Scientist: The target is pyridoxamine 5-phosphate oxidase from Actinomycetes, with this sequence: MQKENVRKLREVLQTLDTVMLTTVDDKYHLVSRPMAVRLADFDGVVRLFAPTDARCVAHIAARAWVNVAYTSPAVSVSLAGLATLVTDHQRVARYWHDGFKPWSAGPTAATLIEISVFEGRSWTVSEPAQQVARRAG

The starting minibinder is: LIERLKKLIATIERAYDELKAEIVDNGVLVDVPPNELGVKFDLEAVKTLHGLAQAYVKTQKELDEAEAEAARQ

The two are predicted to dock like this:
């Protein structure tokens, strides 16, 4: 079942509150920084906020390929995707919440980064591998 | 103009939402070692979704400019 496949990924993502966003800079270097996230309602798109003048916003404007990564003793995550910059006040306000304040002065000074995910991976220590493989069928 | 842009934005949003749902529904488990989970989505469909997102941003910018001009009248 296709919806069951995404459900497992969604369950992992909903526990994350800070991730590392990797972008491609103007010298084609992969560079990363921490980003606040809220992924409780993962729908194929990861939504992040950055100050409009942040370097990562400039990187994405030039090159849309990004990675979102997270690691802890219990779980690690890698999401590959294509990022779109959104500055439209209505769409920014739609997804804004106070948890993003440490990363931006507020929704009027922020750019929404919408990442359309094309591959999600997770690794967990506590999950029995044989049981996961049998349910994926 | 303003009304045409609003209708175009609504059309783009509808197409975006429908494609996003289709991409998620068609996610495929990747054959991976124990203790891993991998889900792939159709990359060409994701590129199209990204293109719709870019079209939305462009059209919304045009609408914002048109509304600002009308407000100065």
């Amino acid at each position: 079942m296709q919806k069951e496949n995404v459900r497992k990924l969604r369950e992992v993502l909903q526990t994350l509150d800070t991730v590392m966003l990797t972008t491609v800079d103007d010298k084609y270097h992969l560079v990363s920084r921490p980003m606040a996230v809220r992924l409780a309602d993962f729908d194929g798109v990861v939504r992040l906020f950055a100050p409009t003048d942040a370097r990562c916003v400039a990187h994405i404007a030039a090159r849309a390929w990004v990675n979102v990564a997270y690691t802890s003793p219990a779980v690690s995550v890698s999401l590959a995707g294509l990022a779109t910059l959104v500055t439209d006040h209505q769409r920014v306000a739609r997804y804004w919440h106070d948890g993003f304040k440490p990363w931006s002065a507020g929704p009027t000074a922020a750019t929404l980064i919408e990442i359309s995910v094309f591959e999600g991976r997770s690794w967990t220590v506590s999950e029995p591998a044989q049981q996961v493989a049998r349910r994926a069928g | 103009l303003i009304e045409r842009l609003k209708k175009l934005i609504a059309t783009i949003e509808r197409a975006y939402d429908e494609l996003k749902a289709e991409i998620v529904d068609n996610g495929v488990l990747v054959d991976v070692p124990p203790n891993e989970l991998g889900v792939k989505f159709d990359l060409e469909a994701v590129k199209t979704l990204h293109g719709l997102a870019q079209a939305y941003v462009k059209t919304q910018k045009e609408l914002d400019e048109a509304e600002a001009e009308a407000a100065r009248q």

Colleague: All structures and effects on binding here are computed predictions, not measurements.

Scientist: Do Lys20→Ala and Lys40→Ile make the binder less effective?

Colleague: Yes, it is predicted to be less effective. Ala20 gives up the first helix's salt bridge to target Asp43 and its packing against Asp43 and Val45. On the binder's strand, Ile40 still touches target Glu119. The loss at position 20 seems the likelier cause, though neither mutation is tested alone. The starting design remains our template.

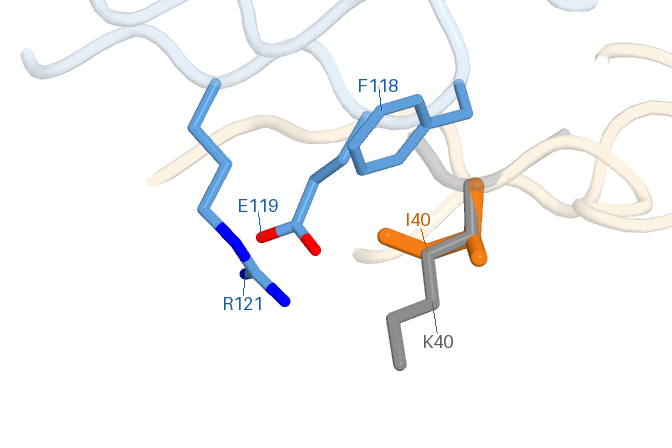
Lys40→Ile beside target Phe118, Glu119 and Arg121, with the old side chain gray, the new one orange and target residues blue. Only one of the repeated predictions is pictured each time, with dashes for its possible hydrogen bonds; the text follows the consensus of the predictions, so the two can differ.

Scientist: Is the Asn35→Asp, Lys47→Met, Leu49→Ile variant a stronger binder?

Colleague: No, it is predicted to be far weaker. In the template, loop residue Asn35 pairs backbones with target Thr124, while on the second helix Lys47 rests against target Trp65 and Leu82, and Leu49 grazes target Ser116. The variant cannot be placed reliably, so its contacts offer no explanation.

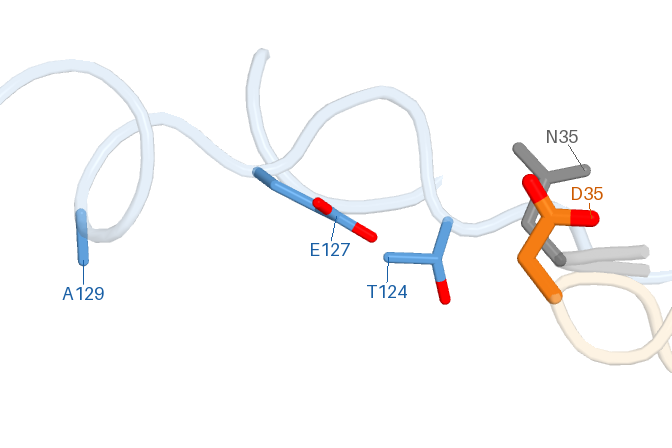
Asn35→Asp near target Thr124, Glu127 and Ala129.

Scientist: Suppose Tyr56→Arg and Gln60→Lys were present. Would this be a poorer binder?

Colleague: No, a better one in the prediction, and both mutations enter the template. These second-helix positions keep their partners, with Arg56 against target Arg91 and Lys60 against target Asp88. Lysine plausibly suits that acidic neighbour, whereas Arg56 sits near a like charge, so the contacts explain the gain only partly.

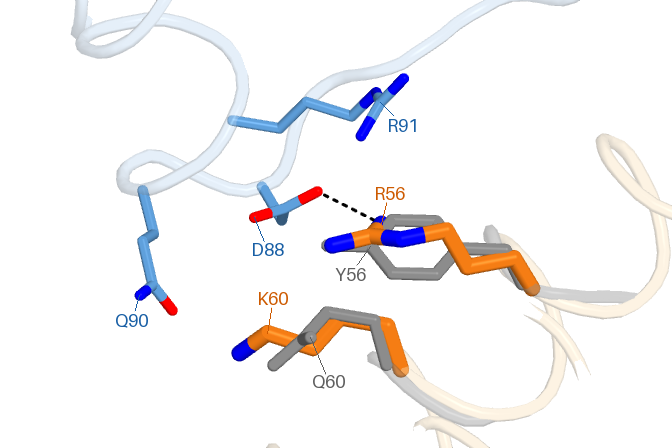
Tyr56→Arg and Gln60→Lys near target Asp88, Gln90 and Arg91.

Scientist: Do Asn35→Gly, Glu36→Gly and Phe41→Arg render it less effective?

Colleague: Yes, far less effective, as modelled. Gly35 retains its backbone pairing, but Gly36 loses the salt bridge to target Arg121 and the hydrogen bond to target Trp123. On the strand, Arg41 trades packing against target Val6 and Val117 for hydrogen bonds to the target's backbone. A charge probably suits this greasy spot poorly, and the glycines may add unhelpful flexibility.

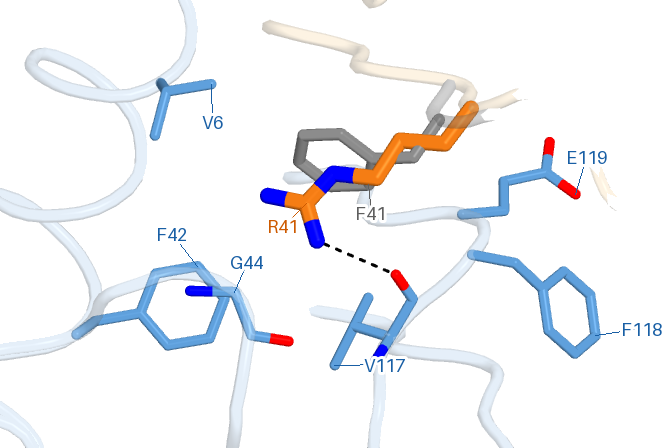
Phe41→Arg among target Val6, Gly44, Val117 and Phe118.

Scientist: Does the Lys40→Arg, Phe41→Lys variant bind more strongly?

Colleague: No, predicted binding is far weaker. Arg40 only brushes target Glu119. Lys41 keeps its backbone bond and packing with target Phe118 but loses target Val6 and Val117. This suggests that strand pairing cannot make up for the missing ring.

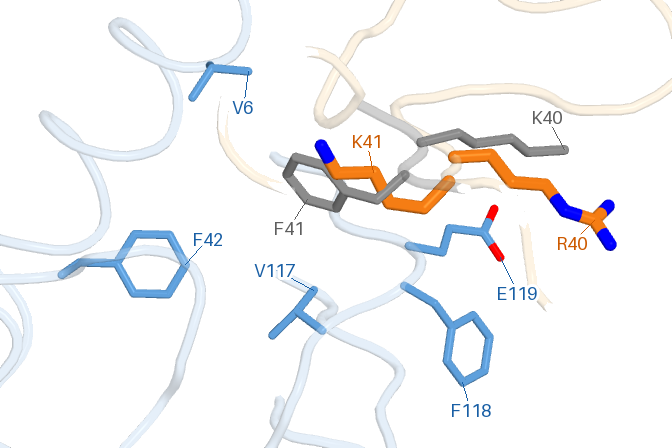
Phe41→Lys and Lys40→Arg near target Val6, Val117, Phe118 and Glu119.

Scientist: With Val39→Gly, Phe41→Leu and Val46→Phe, would it become a poorer binder?

Colleague: Yes, a far poorer one by prediction, with no dependable bound arrangement. The template's Val39 covers target Leu9, and its Phe41 and Val46 share target Val117 and Phe118. Shrinking two side chains while enlarging the third may spoil this hydrophobic fit.

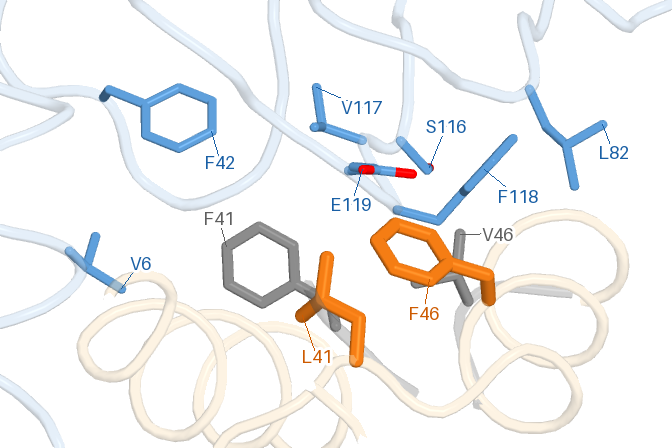
Val46→Phe and Phe41→Leu, laid onto the template's pose, near target Val6, Ser116, Val117 and Phe118.

Scientist: Do Leu37→Ser, Leu49→Arg and Arg56→Tyr make binding less effective?

Colleague: Yes, that is the prediction. On the strand, Ser37 keeps the backbone bond to target Ser122 but sheds the packing against target Lys8 and Leu9. Arg49 gains hydrogen bonds to target Gly44 and Ser116, while Tyr56 hardly reaches target Arg91. The new polar contacts apparently do not cover the losses.

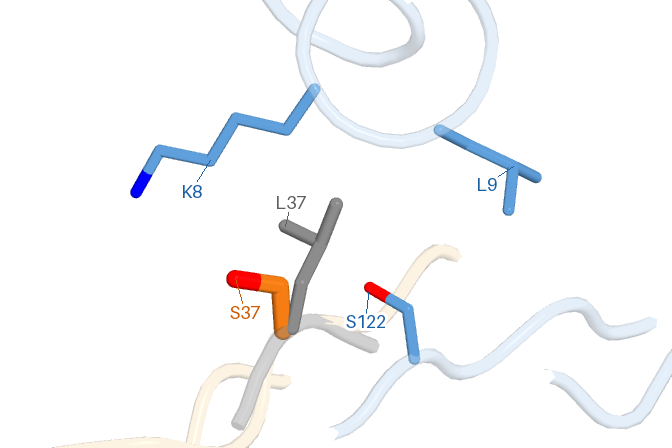
Leu37→Ser beside target Lys8, Leu9 and Ser122.

Scientist: Is the Asp25→Ile, Leu37→Ala variant stronger?

Colleague: No, it is expected to bind about as well, so the template stays. Position 25 remains peripheral. Ala37 loses target Leu9 but still touches target Lys8 and pairs with target Ser122, so a full leucine seems dispensable here.

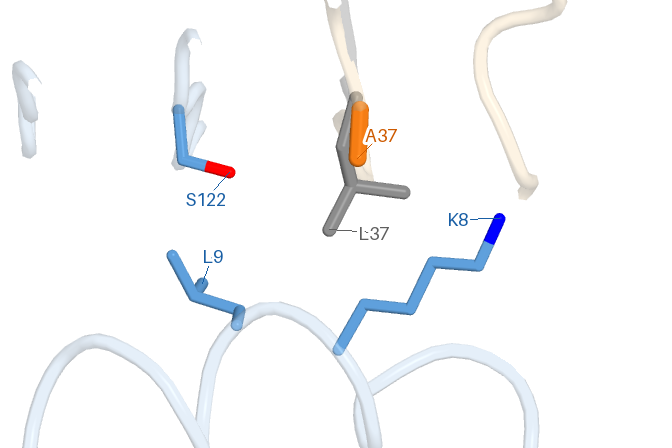
Leu37→Ala beside target Lys8, Leu9 and Ser122.

Scientist: Suppose it carried Ala53→Leu and Thr59→Ala. Would binding suffer?

Colleague: No, it is modelled as about equal, and neither is kept. On the second helix, Leu53 reaches beyond target Thr84 to Val86 and Glu114, while position 59 makes no lasting contact either way. Touching more of the target does not necessarily help.

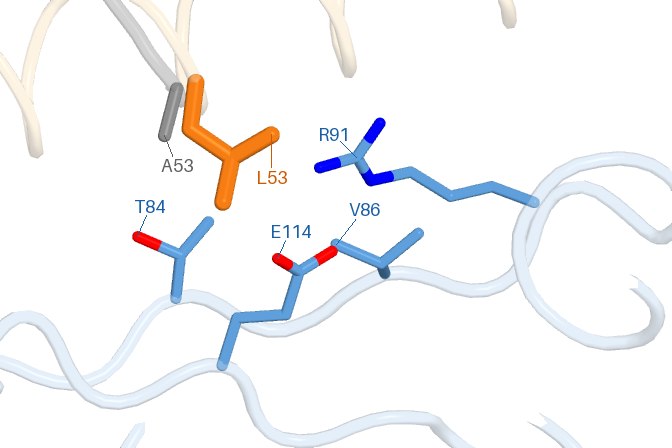
Ala53→Leu near target Thr84, Val86 and Glu114.

Scientist: Do Val24→Ile, Gly27→Ala and Leu37→Ile render it less effective?

Colleague: No, about equally effective in the prediction, and the template is unchanged. Ile24 keeps target Val6 and adds target Lys3 and Asp43. Ala27 preserves the loop's backbone hydrogen bond to target Asn5, and Ile37 holds target Lys8 but not Leu9. These modest nonpolar swaps appear tolerated.

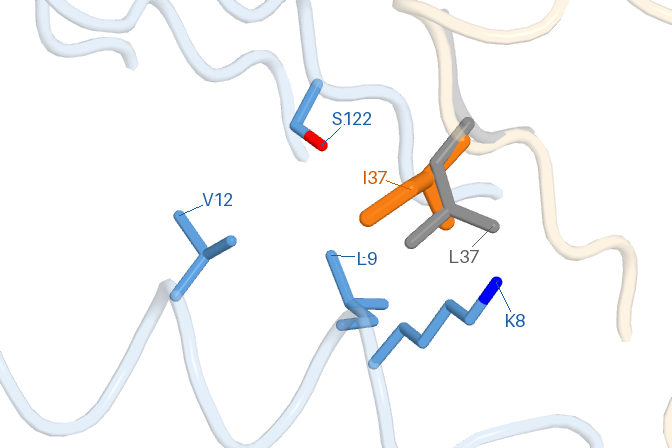
Leu37→Ile near target Lys8, Leu9, Val12 and Ser122.

Scientist: Is the Lys40→Val, Phe41→Asn variant a stronger binder?

Colleague: No, it is computed to be weaker. Val40 still lies against target Glu119. Asn41 hydrogen-bonds to the backbone of target Val117 but no longer packs against it or target Val6. Again, a polar contact seems a poor substitute for the ring.

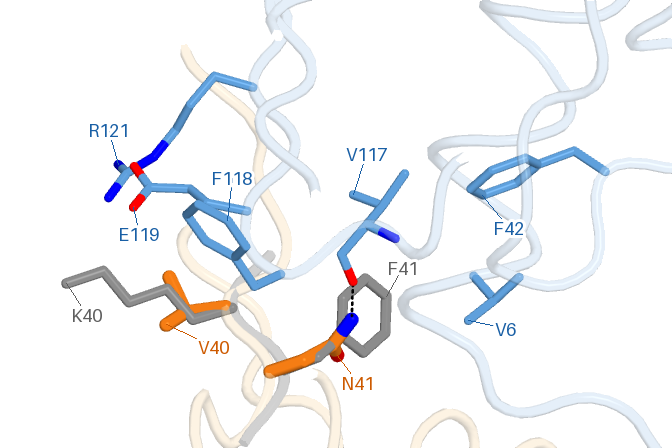
Phe41→Asn and Lys40→Val near target Val6, Val117, Phe118 and Glu119.

Scientist: If Val28→Gln, Asn35→Tyr and Leu43→Met were present, would it be poorer?

Colleague: Yes, poorer as predicted. Gln28 loses a glancing contact with target Asn5, Tyr35 keeps its backbone pairing and adds target Val132, and Met43 stays on target Phe118. Binder Lys47 slips off target Trp65, which may matter, but no clear cause emerges.

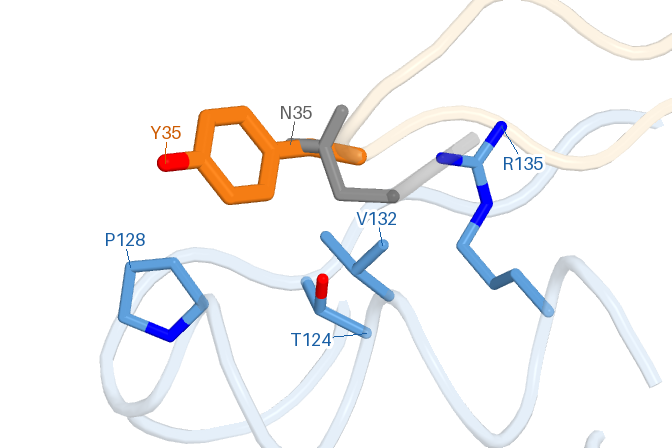
Asn35→Tyr near target Thr124, Pro128, Val132 and Arg135.

Scientist: Do Val24→Ala, Lys47→Met and Gln54→Asp reduce its effectiveness?

Colleague: Yes, modelled binding is weaker. Ala24 still touches target Val6, and Asp54 gains a hydrogen bond to target Thr84. Met47 keeps target Leu82 but loses Trp65. Lysine can sit favorably against an aromatic ring, so that loss is plausible as a cause, though not isolated.

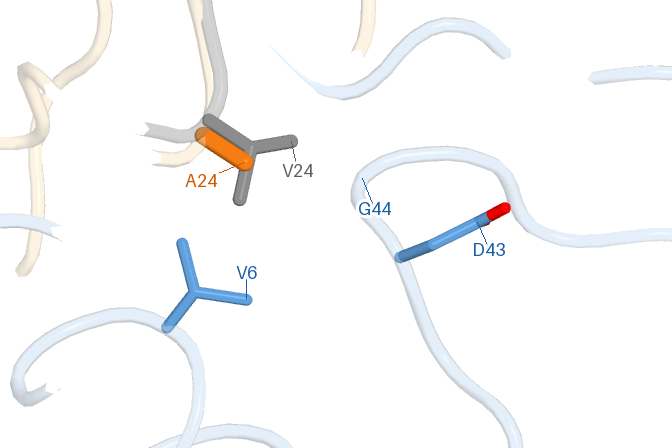
Val24→Ala near target Val6, Asp43 and Gly44.

Scientist: Is the Glu36→Met, Phe41→Leu variant stronger?

Colleague: No, it is predicted to be weaker. Met36 rests on target Trp123 but lacks glutamate's hydrogen bond to it and the salt bridge to target Arg121. Leu41 holds target Phe118 without reaching Val6 or Val117. Hydrophobicity alone may not suffice there, although the lost charge could also be responsible.

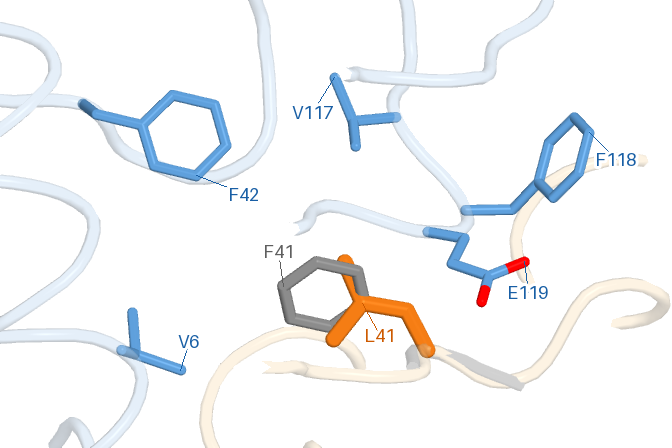
Phe41→Leu among target Val6, Phe42, Val117 and Phe118.

Scientist: Suppose Gly27→Ala, Gly38→Leu and Val57→Asn were present. Would it bind more poorly?

Colleague: No, it is predicted to bind better, and all three join the template. Ala27 keeps the bond to target Asn5. Leu38 lies across target Glu119 and Arg121, where glycine offered no side chain. Asn57 turns a marginal contact into a hydrogen bond to the backbone of target Leu85. Binder Phe41 also gains target Leu9 and Phe42. Both strand and helix may contribute.

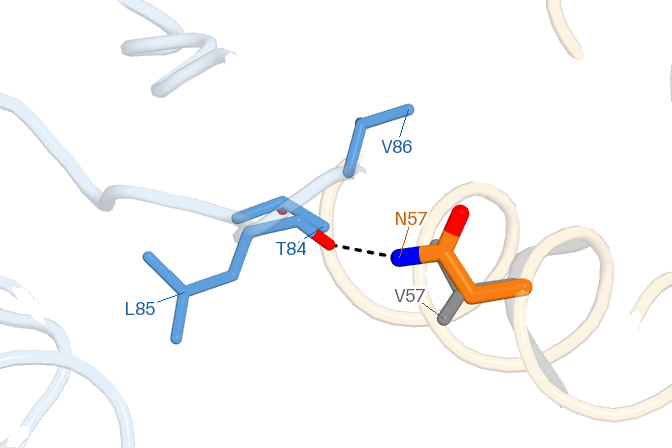
Val57→Asn beside target Thr84, Leu85 and Val86.

Scientist: Do Val46→Tyr, Leu49→Ser and Arg56→Ile make it less effective?

Colleague: Yes, far less, according to the prediction. Tyr46 adds contact with target Val117, but Ser49 and Ile56 have no stable partners. In this template Arg56 forms a salt bridge with target Glu114; that disappears, as does binder Lys20's bridge to target Asp43. The bulky tyrosine may shift the helices, compounding the loss of arginine.

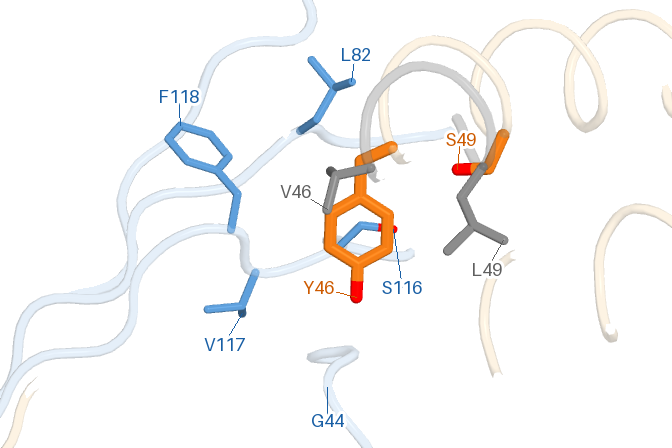
Val46→Tyr and Leu49→Ser near target Ser116, Val117 and Phe118.

Scientist: Is the Leu38→Ala, Phe41→Val variant a stronger binder?

Colleague: No, a far weaker one, as computed. Ala38 keeps target Arg121 but loses Glu119. Val41 retains only target Phe118, giving up Val6, Leu9, Phe42 and Val117. Valine suits a strand but is probably too short to fill this site.

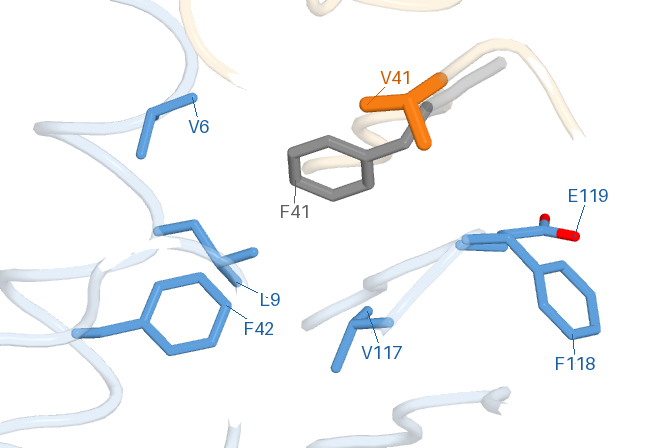
Phe41→Val among target Val6, Leu9, Phe42, Val117 and Phe118.

Scientist: Which design is best overall?

Colleague: The one carrying Gly27→Ala, Gly38→Leu, Tyr56→Arg, Val57→Asn and Gln60→Lys. It is predicted to bind far better than the start, with a confidently modelled interface: LIERLKKLIATIERAYDELKAEIVDNAVLVDVPPNELLVKFDLEAVKTLHGLAQARNKTKKELDEAEAEAARQ

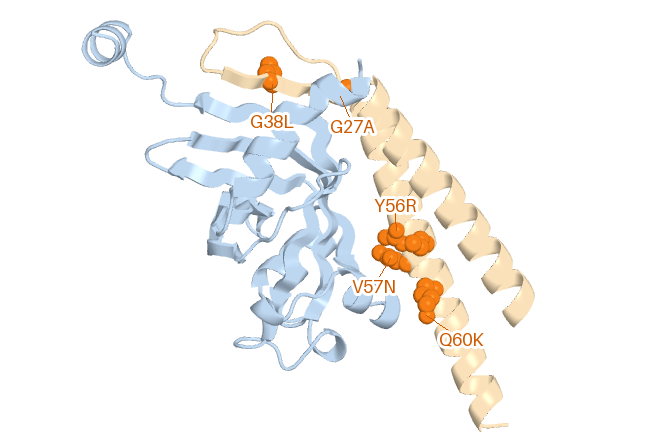
The final complex, with the target pale blue, the binder pale orange and side chains that differ from the start as orange spheres.

Scientist: What does this target want from a binder?

Colleague: The predictions favor a strand and adjoining loop that pair with the backbone of target Phe118, Gly120, Ser122 and Thr124. Along that strand, binder Phe41 fills the hydrophobic site, Val39 covers target Leu9, Leu38 spans target Glu119 and Arg121, and Glu36 supplies a salt bridge. Every variant replacing Phe41 fares worse, though each has other mutations too. Binder position 37 tolerates alanine or isoleucine.

On the helices, they favor a compact Val46, Lys47 against target Trp65, and Asn57 bonding to the target's backbone, with positive side chains at 20, 56 and 60 facing target Asp43, Glu114 and Asp88, respectively. They argue against smaller or polar residues at 41, probably against aromatic bulk at 46, and against trading salt bridges or hydrophobic packing for scattered new contacts.